# A minibinder for an HxlR-type helix-turn-helix protein

The target is an HTH hxlR-type domain-containing protein from Oscillospiraceae, possibly just one domain of it.

Target sequence: MKSQNPRELSPVEVCFRLVGGKYKGAILWYLAKKGPLRFSELVKSLPQVNPKMLTQQLRAMELDGVVSRTVYPEVPLRVEYAITPFGASLFPVIQAAHQWGLNYVRGLPEEQAPHTPKSRPCYQEDWQP

Starting binder sequence: DPLLDQLISQYRLSEARAQQLGYPQDARDAREAARALRDAERANRRARRDGTPEAERESNRQYRRYFRLYDRAMDRQERRLRAQ

Predicted starting complex, target first:
């Protein structure tokens, strides 16, 4: 999708441009709940995530101002990711999307959702990272 | 990409600091981390241009290499702090 002036988009499209990428909602959730995390801690929270994809999403979120990357000039160099105040303002949207998704998937017949087992943490009614 | 270039530069500075502190393994890890990030960026640009499975696999390999180096360096530092 080509970049566009946000004022040329509907308000819903503006929001989805910020949170609609793969893993972005989950990344926001984990950073909001656990505070600053290293990359490997995010990978553990996101089973089956592709490291390249996670890196790309984090970079996009950093460029959008939703996530900050802090590099501590220690030896060894320590790199952490944290949600920004702007990113935190998106959290109510992420909560609503999560709740809607839970209700939708729980209403599917078992044979239509064989790859989304109900025991996965992200499908619990009160899912927390 | 200026954000990635900044990170690569910080790893080069970290290599120099590690050498000054007498931590040769940390210096080597920092040097290799900078190299892995640069290689990952190059492979990623190739993957975007060509779209081949080979370019995608190489890009993924270099990002995984970087994160292994990072985690290993963090584990080493944790062991050093526990020994104090």
């Amino acid at each position: 999708m080509k970049s566009q002036n946000p004022r040329e988009l509907s308000p819903v499209e503006v929001c989805f441009r910020l949170v609609g990428g793969k893993y972005k909602g989950a990344i926001l959730w984990y950073l909001a709940k656990k505070g600053p995390l290293r990359f490997s801690e995010l990978v553990k929270s996101l089973p089956q995530v592709n490291p390249k994809m996670l890196t790309q999403q984090l970079r996009a979120m950093e460029l959008d101002g939703v996530v900050s990357r802090t590099v501590y000039p220690e030896v060894p160099l320590r790199v952490e990711y944290a949600i920004t105040p702007f990113g935190a303002s998106l959290f109510p949207v992420i909560q609503a999307a999560h709740q809607w998704g839970l209700n939708y998937v729980r209403g599917l017949p078992e044979e239509q959702a064989p790859h989304t087992p109900k025991s996965r943490p992200c499908y619990q009614e009160d899912w927390q990272p | 990409d200026p954000l990635l270039d900044q990170l690569i530069s910080q790893y080069r500075l970290s290599e120099a600091r590690a050498q000054q502190l007498g931590y040769p393994q940390d210096a080597r890890d920092a040097r290799e981390a900078a190299r892995a990030l640069r290689d990952a960026e190059r492979a990623n640009r190739r993957a975007r241009r060509d779209g081949t499975p080979e370019a995608e696999r190489e890009s993924n390999r270099q990002y995984r290499r970087y994160f292994r180096l990072y985690d290993r360096a963090m584990d080493r530092q944790e062991r050093r702090l526990r020994a104090q």

All structures and effects on binding described here come from prediction, not from laboratory measurement.

## Around the target's P73–L77 loop

What happens when A30, in the binder's second helix, takes a longer, polar side chain in A30→Q? Computed binding goes down relative to the starting design, which is the reference for now. The alanine has no consistent contact with the target, whereas the glutamine reaches target P76 and hydrogen-bonds to the backbone of L77. Binder S14 and Q77 also gain backbone hydrogen bonds to this loop, but binder L21 leaves V75, and D1 no longer rests against R59. The added hydrogen bonds apparently do not make up for what is disturbed.

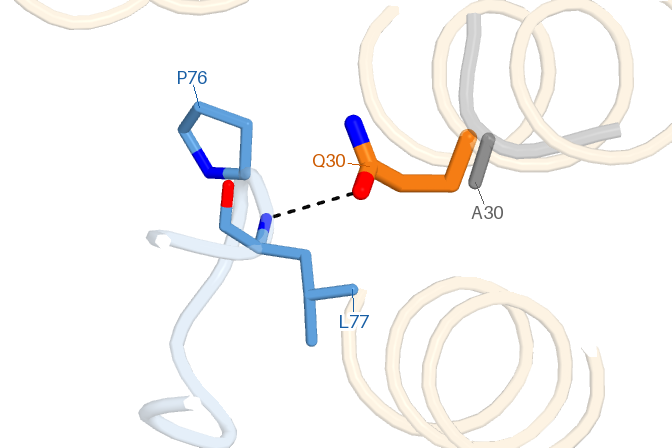
A30→Q beside target P76 and L77, with the old side chain in gray, the new one in orange and target residues in blue. In every panel, a dashed line is a polar contact in that particular model; some don't hold up in repeat predictions, and the text doesn't count them.

How does the binder respond to S14→P, within its first helix? Predicted affinity falls sharply. The serine lies against target L77, but the proline mutant cannot be placed on the target with confidence. Proline lacks the backbone amide hydrogen that a helix needs for its internal hydrogen bonds, so it probably distorts the helix facing this loop.

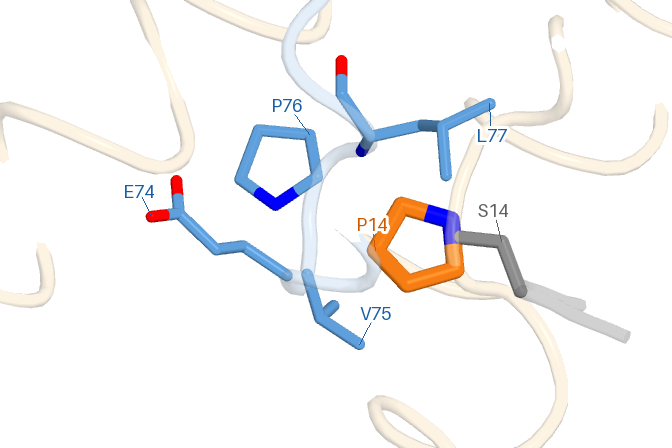
S14→P near target E74, V75, P76 and L77, with the mutant overlaid on the reference pose.

## Near target R69 and K52

What about Q6→M, which swaps a polar side chain in helix 1 for a nonpolar one of similar length? This mutant is far inferior by the score. The glutamine only grazes target R69, yet with methionine the prediction finds no reliable binding arrangement. So faint a contact does not explain so large a loss.

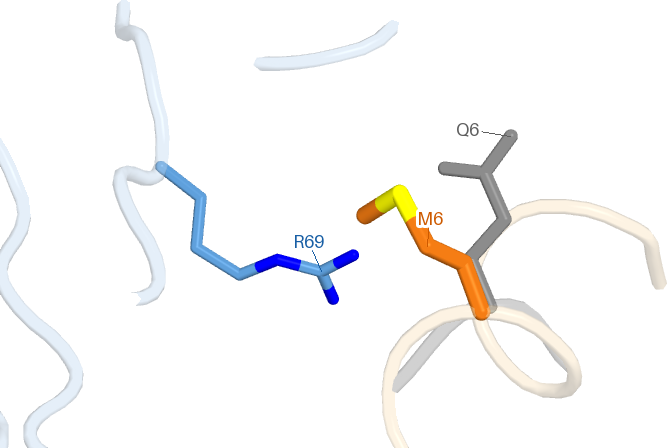
Q6→M near target R69, with the mutant superimposed on the reference pose.

What does a large aromatic ring do in helix 2, with N44→W? The modelled interaction gets much weaker. The asparagine hydrogen-bonds to target K52 and Q56, and the tryptophan mutant has no dependable pose. Tryptophan cannot reproduce the bonding of a small amide, and its bulk may not fit against this polar patch.

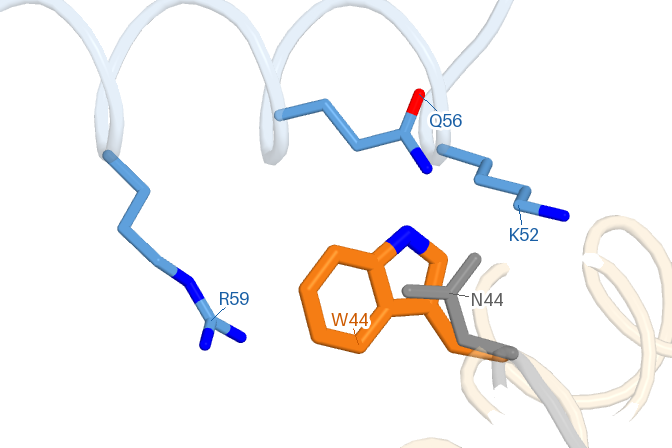
N44→W near target K52, Q56 and R59, with the mutant overlaid on the reference pose.

How does A47→P fare, in the loop between binder helices 2 and 3? Computed binding goes up, and this mutant becomes the reference. The alanine just brushes target K52, and the proline makes no lasting contact at all. Nearby, binder N60 gains a hydrogen bond to the K52 backbone, while S59 loses its hydrogen bond to that lysine. The benefit is probably indirect: proline restricts the backbone, which in a loop can help set the position of the next helix.

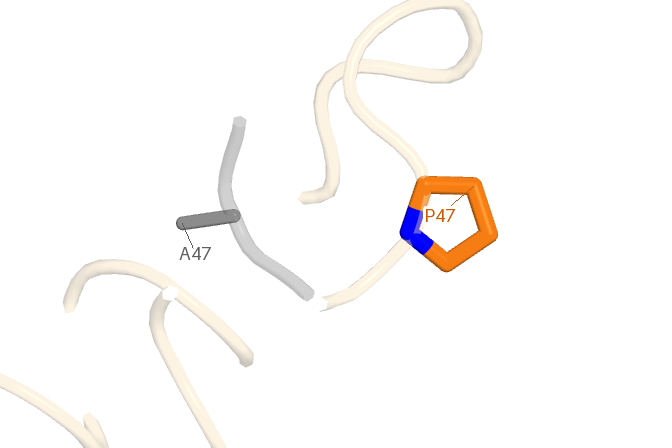
A47→P with the old binder overlaid on the new pose and no target residue close enough to be drawn.

## Along the binder's third helix

Does it matter if M74→Y puts a ring late in helix 3? Predicted affinity is essentially unchanged, and the methionine stays. It lies against target P76, whereas the tyrosine leans on R38, and binder Q77 adds a hydrogen bond to the V75 backbone. One contact seems to substitute for another.

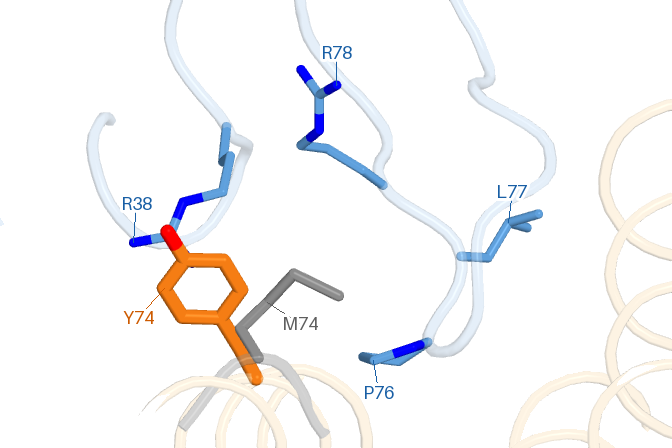
M74→Y among target R38, P76, L77 and R78.

And what of the same ring early in that helix, with E56→Y? Computed binding drops steeply. The glutamate forms a salt bridge with target K52, while the tyrosine merely rests against the lysine. A bulky, largely nonpolar side chain may be a poor replacement for a polar partner here, although this mutant alone cannot separate the effect of size from that of charge.

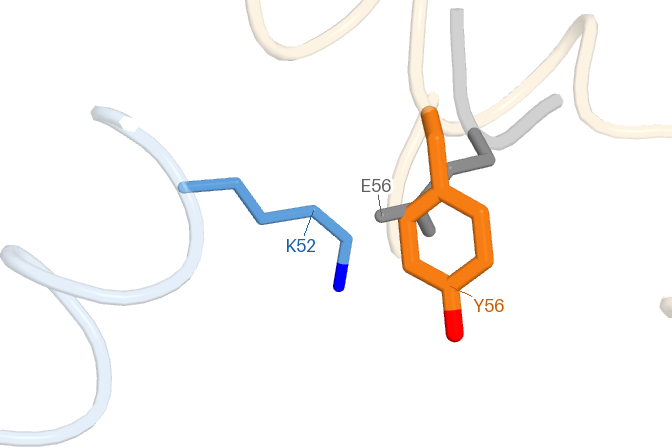
E56→Y next to target K52.

What follows when F67→A removes a ring from the middle of helix 3? The modelled interaction gets stronger, so the mutation joins P47 in the reference. The phenylalanine contacts target F39, and the alanine sits against S40. Binder L7 now meets V79 and N60 meets P51, while N44 trades its hydrogen bond to K52 for simple contact. Two aromatic rings together can look ideal, but these shifts suggest that the larger side chain keeps the surrounding surfaces from settling together.

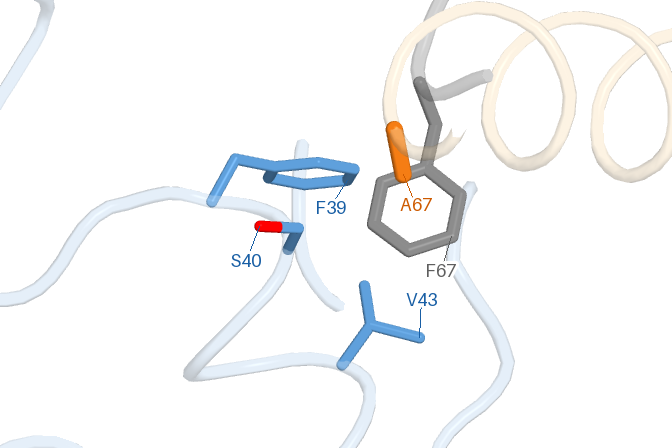
F67→A beside target F39, S40 and V43.

## Facing target L77, K52 and the R38–S40 stretch

What is the effect of Y11→M, which replaces a ring in binder helix 1 with a flexible chain? The change is computed to be highly unfavorable. The tyrosine lies against target L77, but the methionine finds no stable partner. The start of the binder also shifts: D1 loses its salt bridge with R59, L3 leaves E62, both move to T55, and L7 meets F39. The broad, rigid ring probably helps hold the whole helix in place.

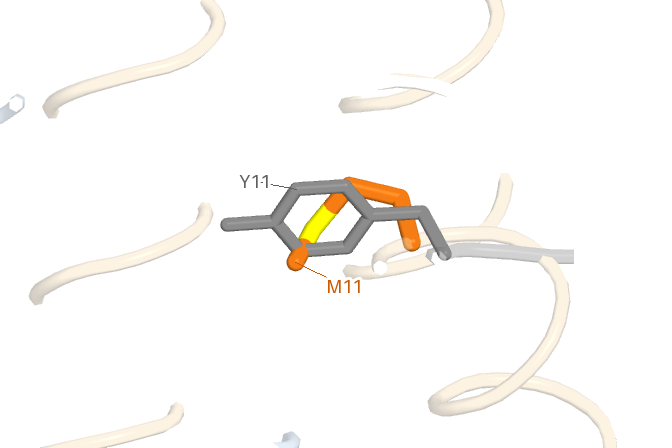
Y11→M with the old binder overlaid on the new pose, where no target residue is near enough to be drawn.

What happens if binder position 56 becomes small and neutral, with E56→N? Computed binding holds about level, and the glutamate is kept. In the present reference it hydrogen-bonds to target N50, and the asparagine bonds to K52 instead. A negative charge therefore seems dispensable, at least in this background, which points to bulk or the loss of a well-placed polar group as tyrosine's problem.

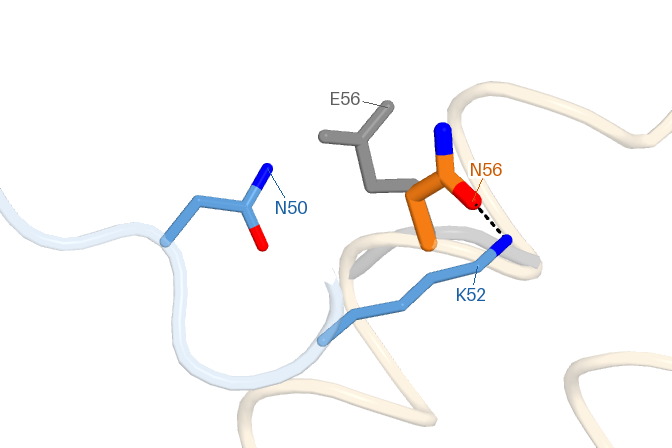
E56→N near target N50 and K52.

How does an acid compare with an aromatic ring in helix 3, in Y70→E? Predicted affinity rises, and the reference now carries E70 along with P47 and A67. The tyrosine touches target R38, R78 and V79 and hydrogen-bonds to the V79 backbone. The glutamate instead forms a salt bridge with R38 and hydrogen bonds to the backbone of F39 and S40 and to the S40 side chain. A carboxylate suits such a site, since backbone amides at the start of a helix offer hydrogen bonds and an arginine offers the opposite charge.

Elsewhere, binder Y11 gains contact with V79, D26 with P76 and M74 with R38, while Q10 leaves L77 and D71 loses a hydrogen bond to S40. The glutamate's new polar network is the likeliest source of the gain.

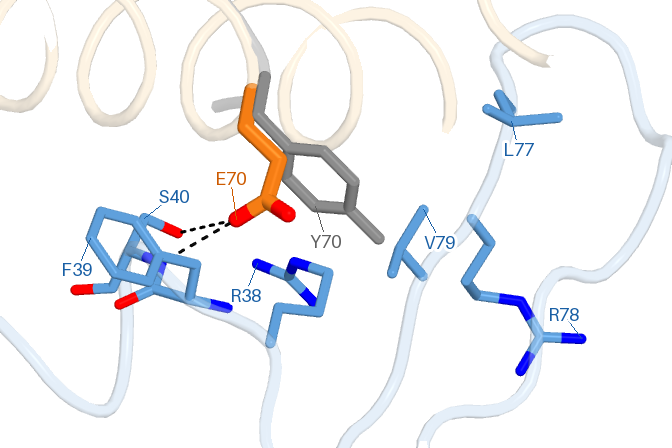
Y70→E among target R38, F39, S40, L77, R78 and V79.

## Toward the ends of helices 1 and 3

Does L21→N, a polar replacement late in helix 1, change anything? The mutant is about equal by the score and is not adopted. The leucine rests on target V75, which the asparagine hardly reaches. Meanwhile binder S14 and R17 gain hydrogen bonds to the backbone of L77 and P73, and Q10 returns to L77. These may offset the lost nonpolar contact.

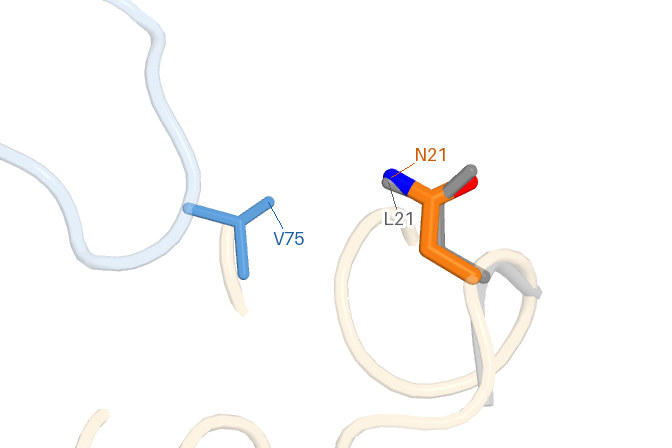
L21→N beside target V75.

What if the acid early in helix 3 is shortened, with E56→D? The modelled interaction stays much the same, so E56 remains. The aspartate exchanges the hydrogen bond to target N50 for a salt bridge with K52, and binder Q10 picks up L77. Glutamate, asparagine and aspartate all seem to serve here, and a salt bridge brings no evident advantage over a hydrogen bond.

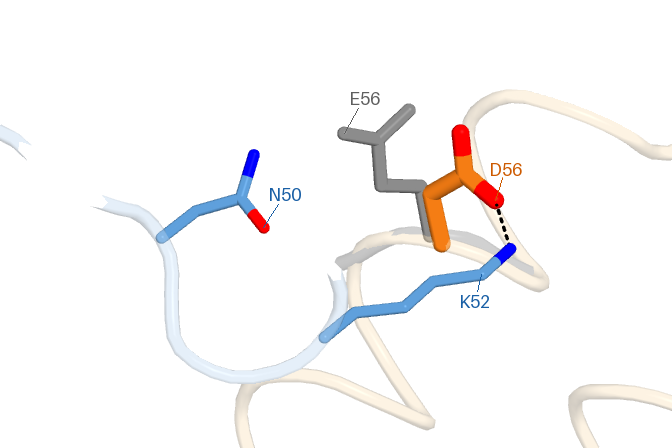
E56→D near target N50 and K52.

How is a larger hydrophobic residue received at the start of helix 1, with L3→F? Predicted affinity hardly moves, and the leucine is retained. It lies against target E62 and L63, whereas the phenylalanine contacts R59, E62 and R69, and binder Q10 again touches L77. Both versions keep a backbone hydrogen bond to R69, which may be why either side chain will do.

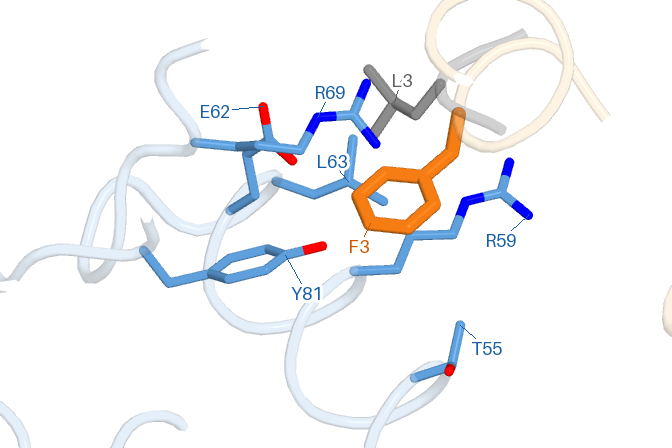
L3→F among target T55, R59, E62, L63, R69 and Y81.

## The face of helix 3

What does trimming a long, charged side chain do, in R64→A? Computed binding shows no clear change, and the reference stands. The arginine lies along target P51, which the alanine only skims, while binder Q10 gains contact with L77. With no salt bridge to the target to lose, the arginine appears to contribute little.

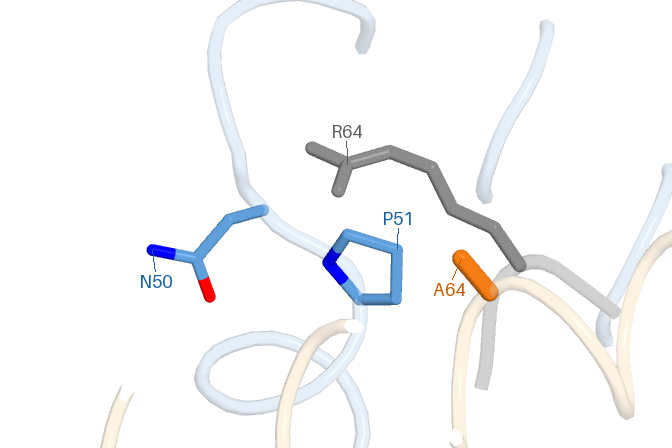
R64→A near target N50 and P51.

What about taking away just a hydroxyl group, with Y66→F? The change is computed to be neutral and is not carried forward. Both rings sit against target F39. The tyrosine makes no hydrogen bond to the target, so the ring presumably supplies whatever this position contributes.

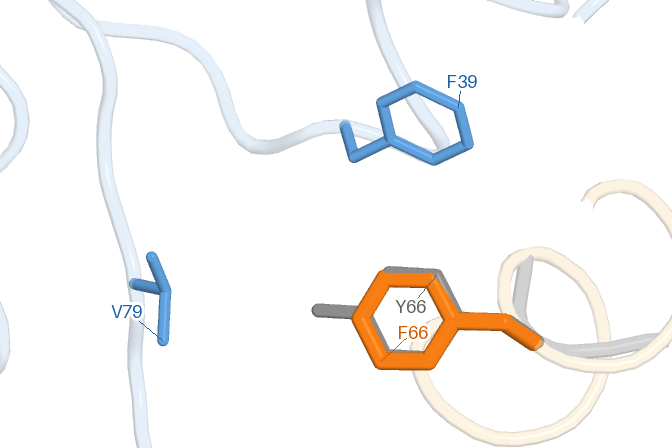
Y66→F beside target F39 and V79.

How does the design respond when D71→Q replaces an acid with an amide? The modelled interaction is about as strong as before, and the aspartate stays. It forms a salt bridge with target K44, whereas the glutamine makes only glancing contact with S40 and K44. Surface salt bridges compete with water and often add little, which may be the case here.

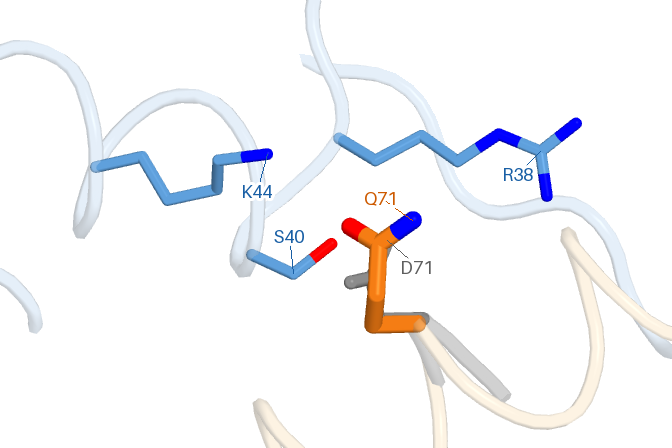
D71→Q near target R38, S40 and K44.

And what does a branched side chain do at binder position 74, with M74→I? Predicted affinity remains about the same, leaving the reference as it is. The methionine by now spans target R38, P76 and R78, while the isoleucine touches only R38. Binder D26 loses P76, but Q10 meets L77 and R17 hydrogen-bonds to the P73 backbone. As with tyrosine, the position seems tolerant of a change in shape.

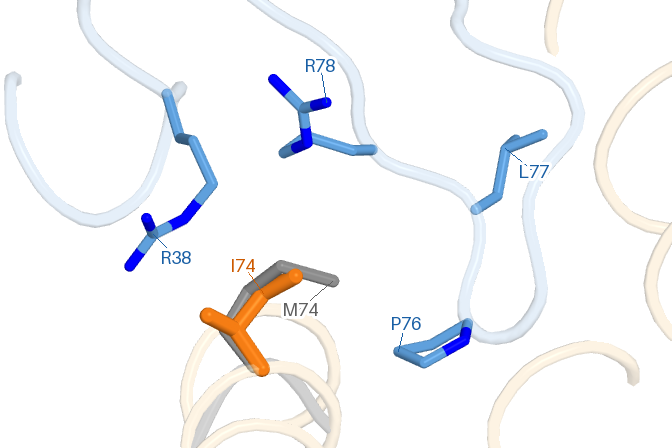
M74→I among target R38, P76, L77 and R78.

## What the predictions favor for this target

The best design carries A47→P/F67→A/Y70→E. It is far superior to the starting design by the score, and its interface is predicted with confidence.

Final binder sequence: DPLLDQLISQYRLSEARAQQLGYPQDARDAREAARALRDAERANRRPRRDGTPEAERESNRQYRRYARLEDRAMDRQERRLRAQ

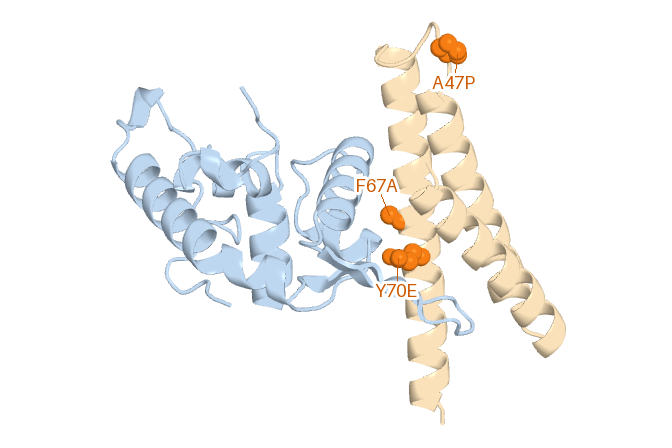
The whole final complex, with the target in pale blue, the binder in pale orange and the side chains that differ from the start as orange spheres.

On helix 3, the predictions favor a glutamate at binder position 70 to engage target R38 and the F39–S40 backbone, with a small residue at 67 beside it. An aromatic ring at 66, with or without a hydroxyl, fits against F39. On helix 1, they favor keeping Y11 against target L77 and V79, along with S14 and Q6, though the role of Q6 is unexplained. Facing target N50 and K52, they favor nonaromatic polar side chains, with asparagine at binder position 44 and glutamate, aspartate or asparagine at 56, plus a proline in the loop at 47.

Binder positions 3, 21, 64, 71 and 74 accept the replacements tried with little computed effect. The changes to avoid, by these predictions, are bulky rings at 44 and 56, proline within helix 1 at 14, methionine at 6 or 11, and glutamine at 30.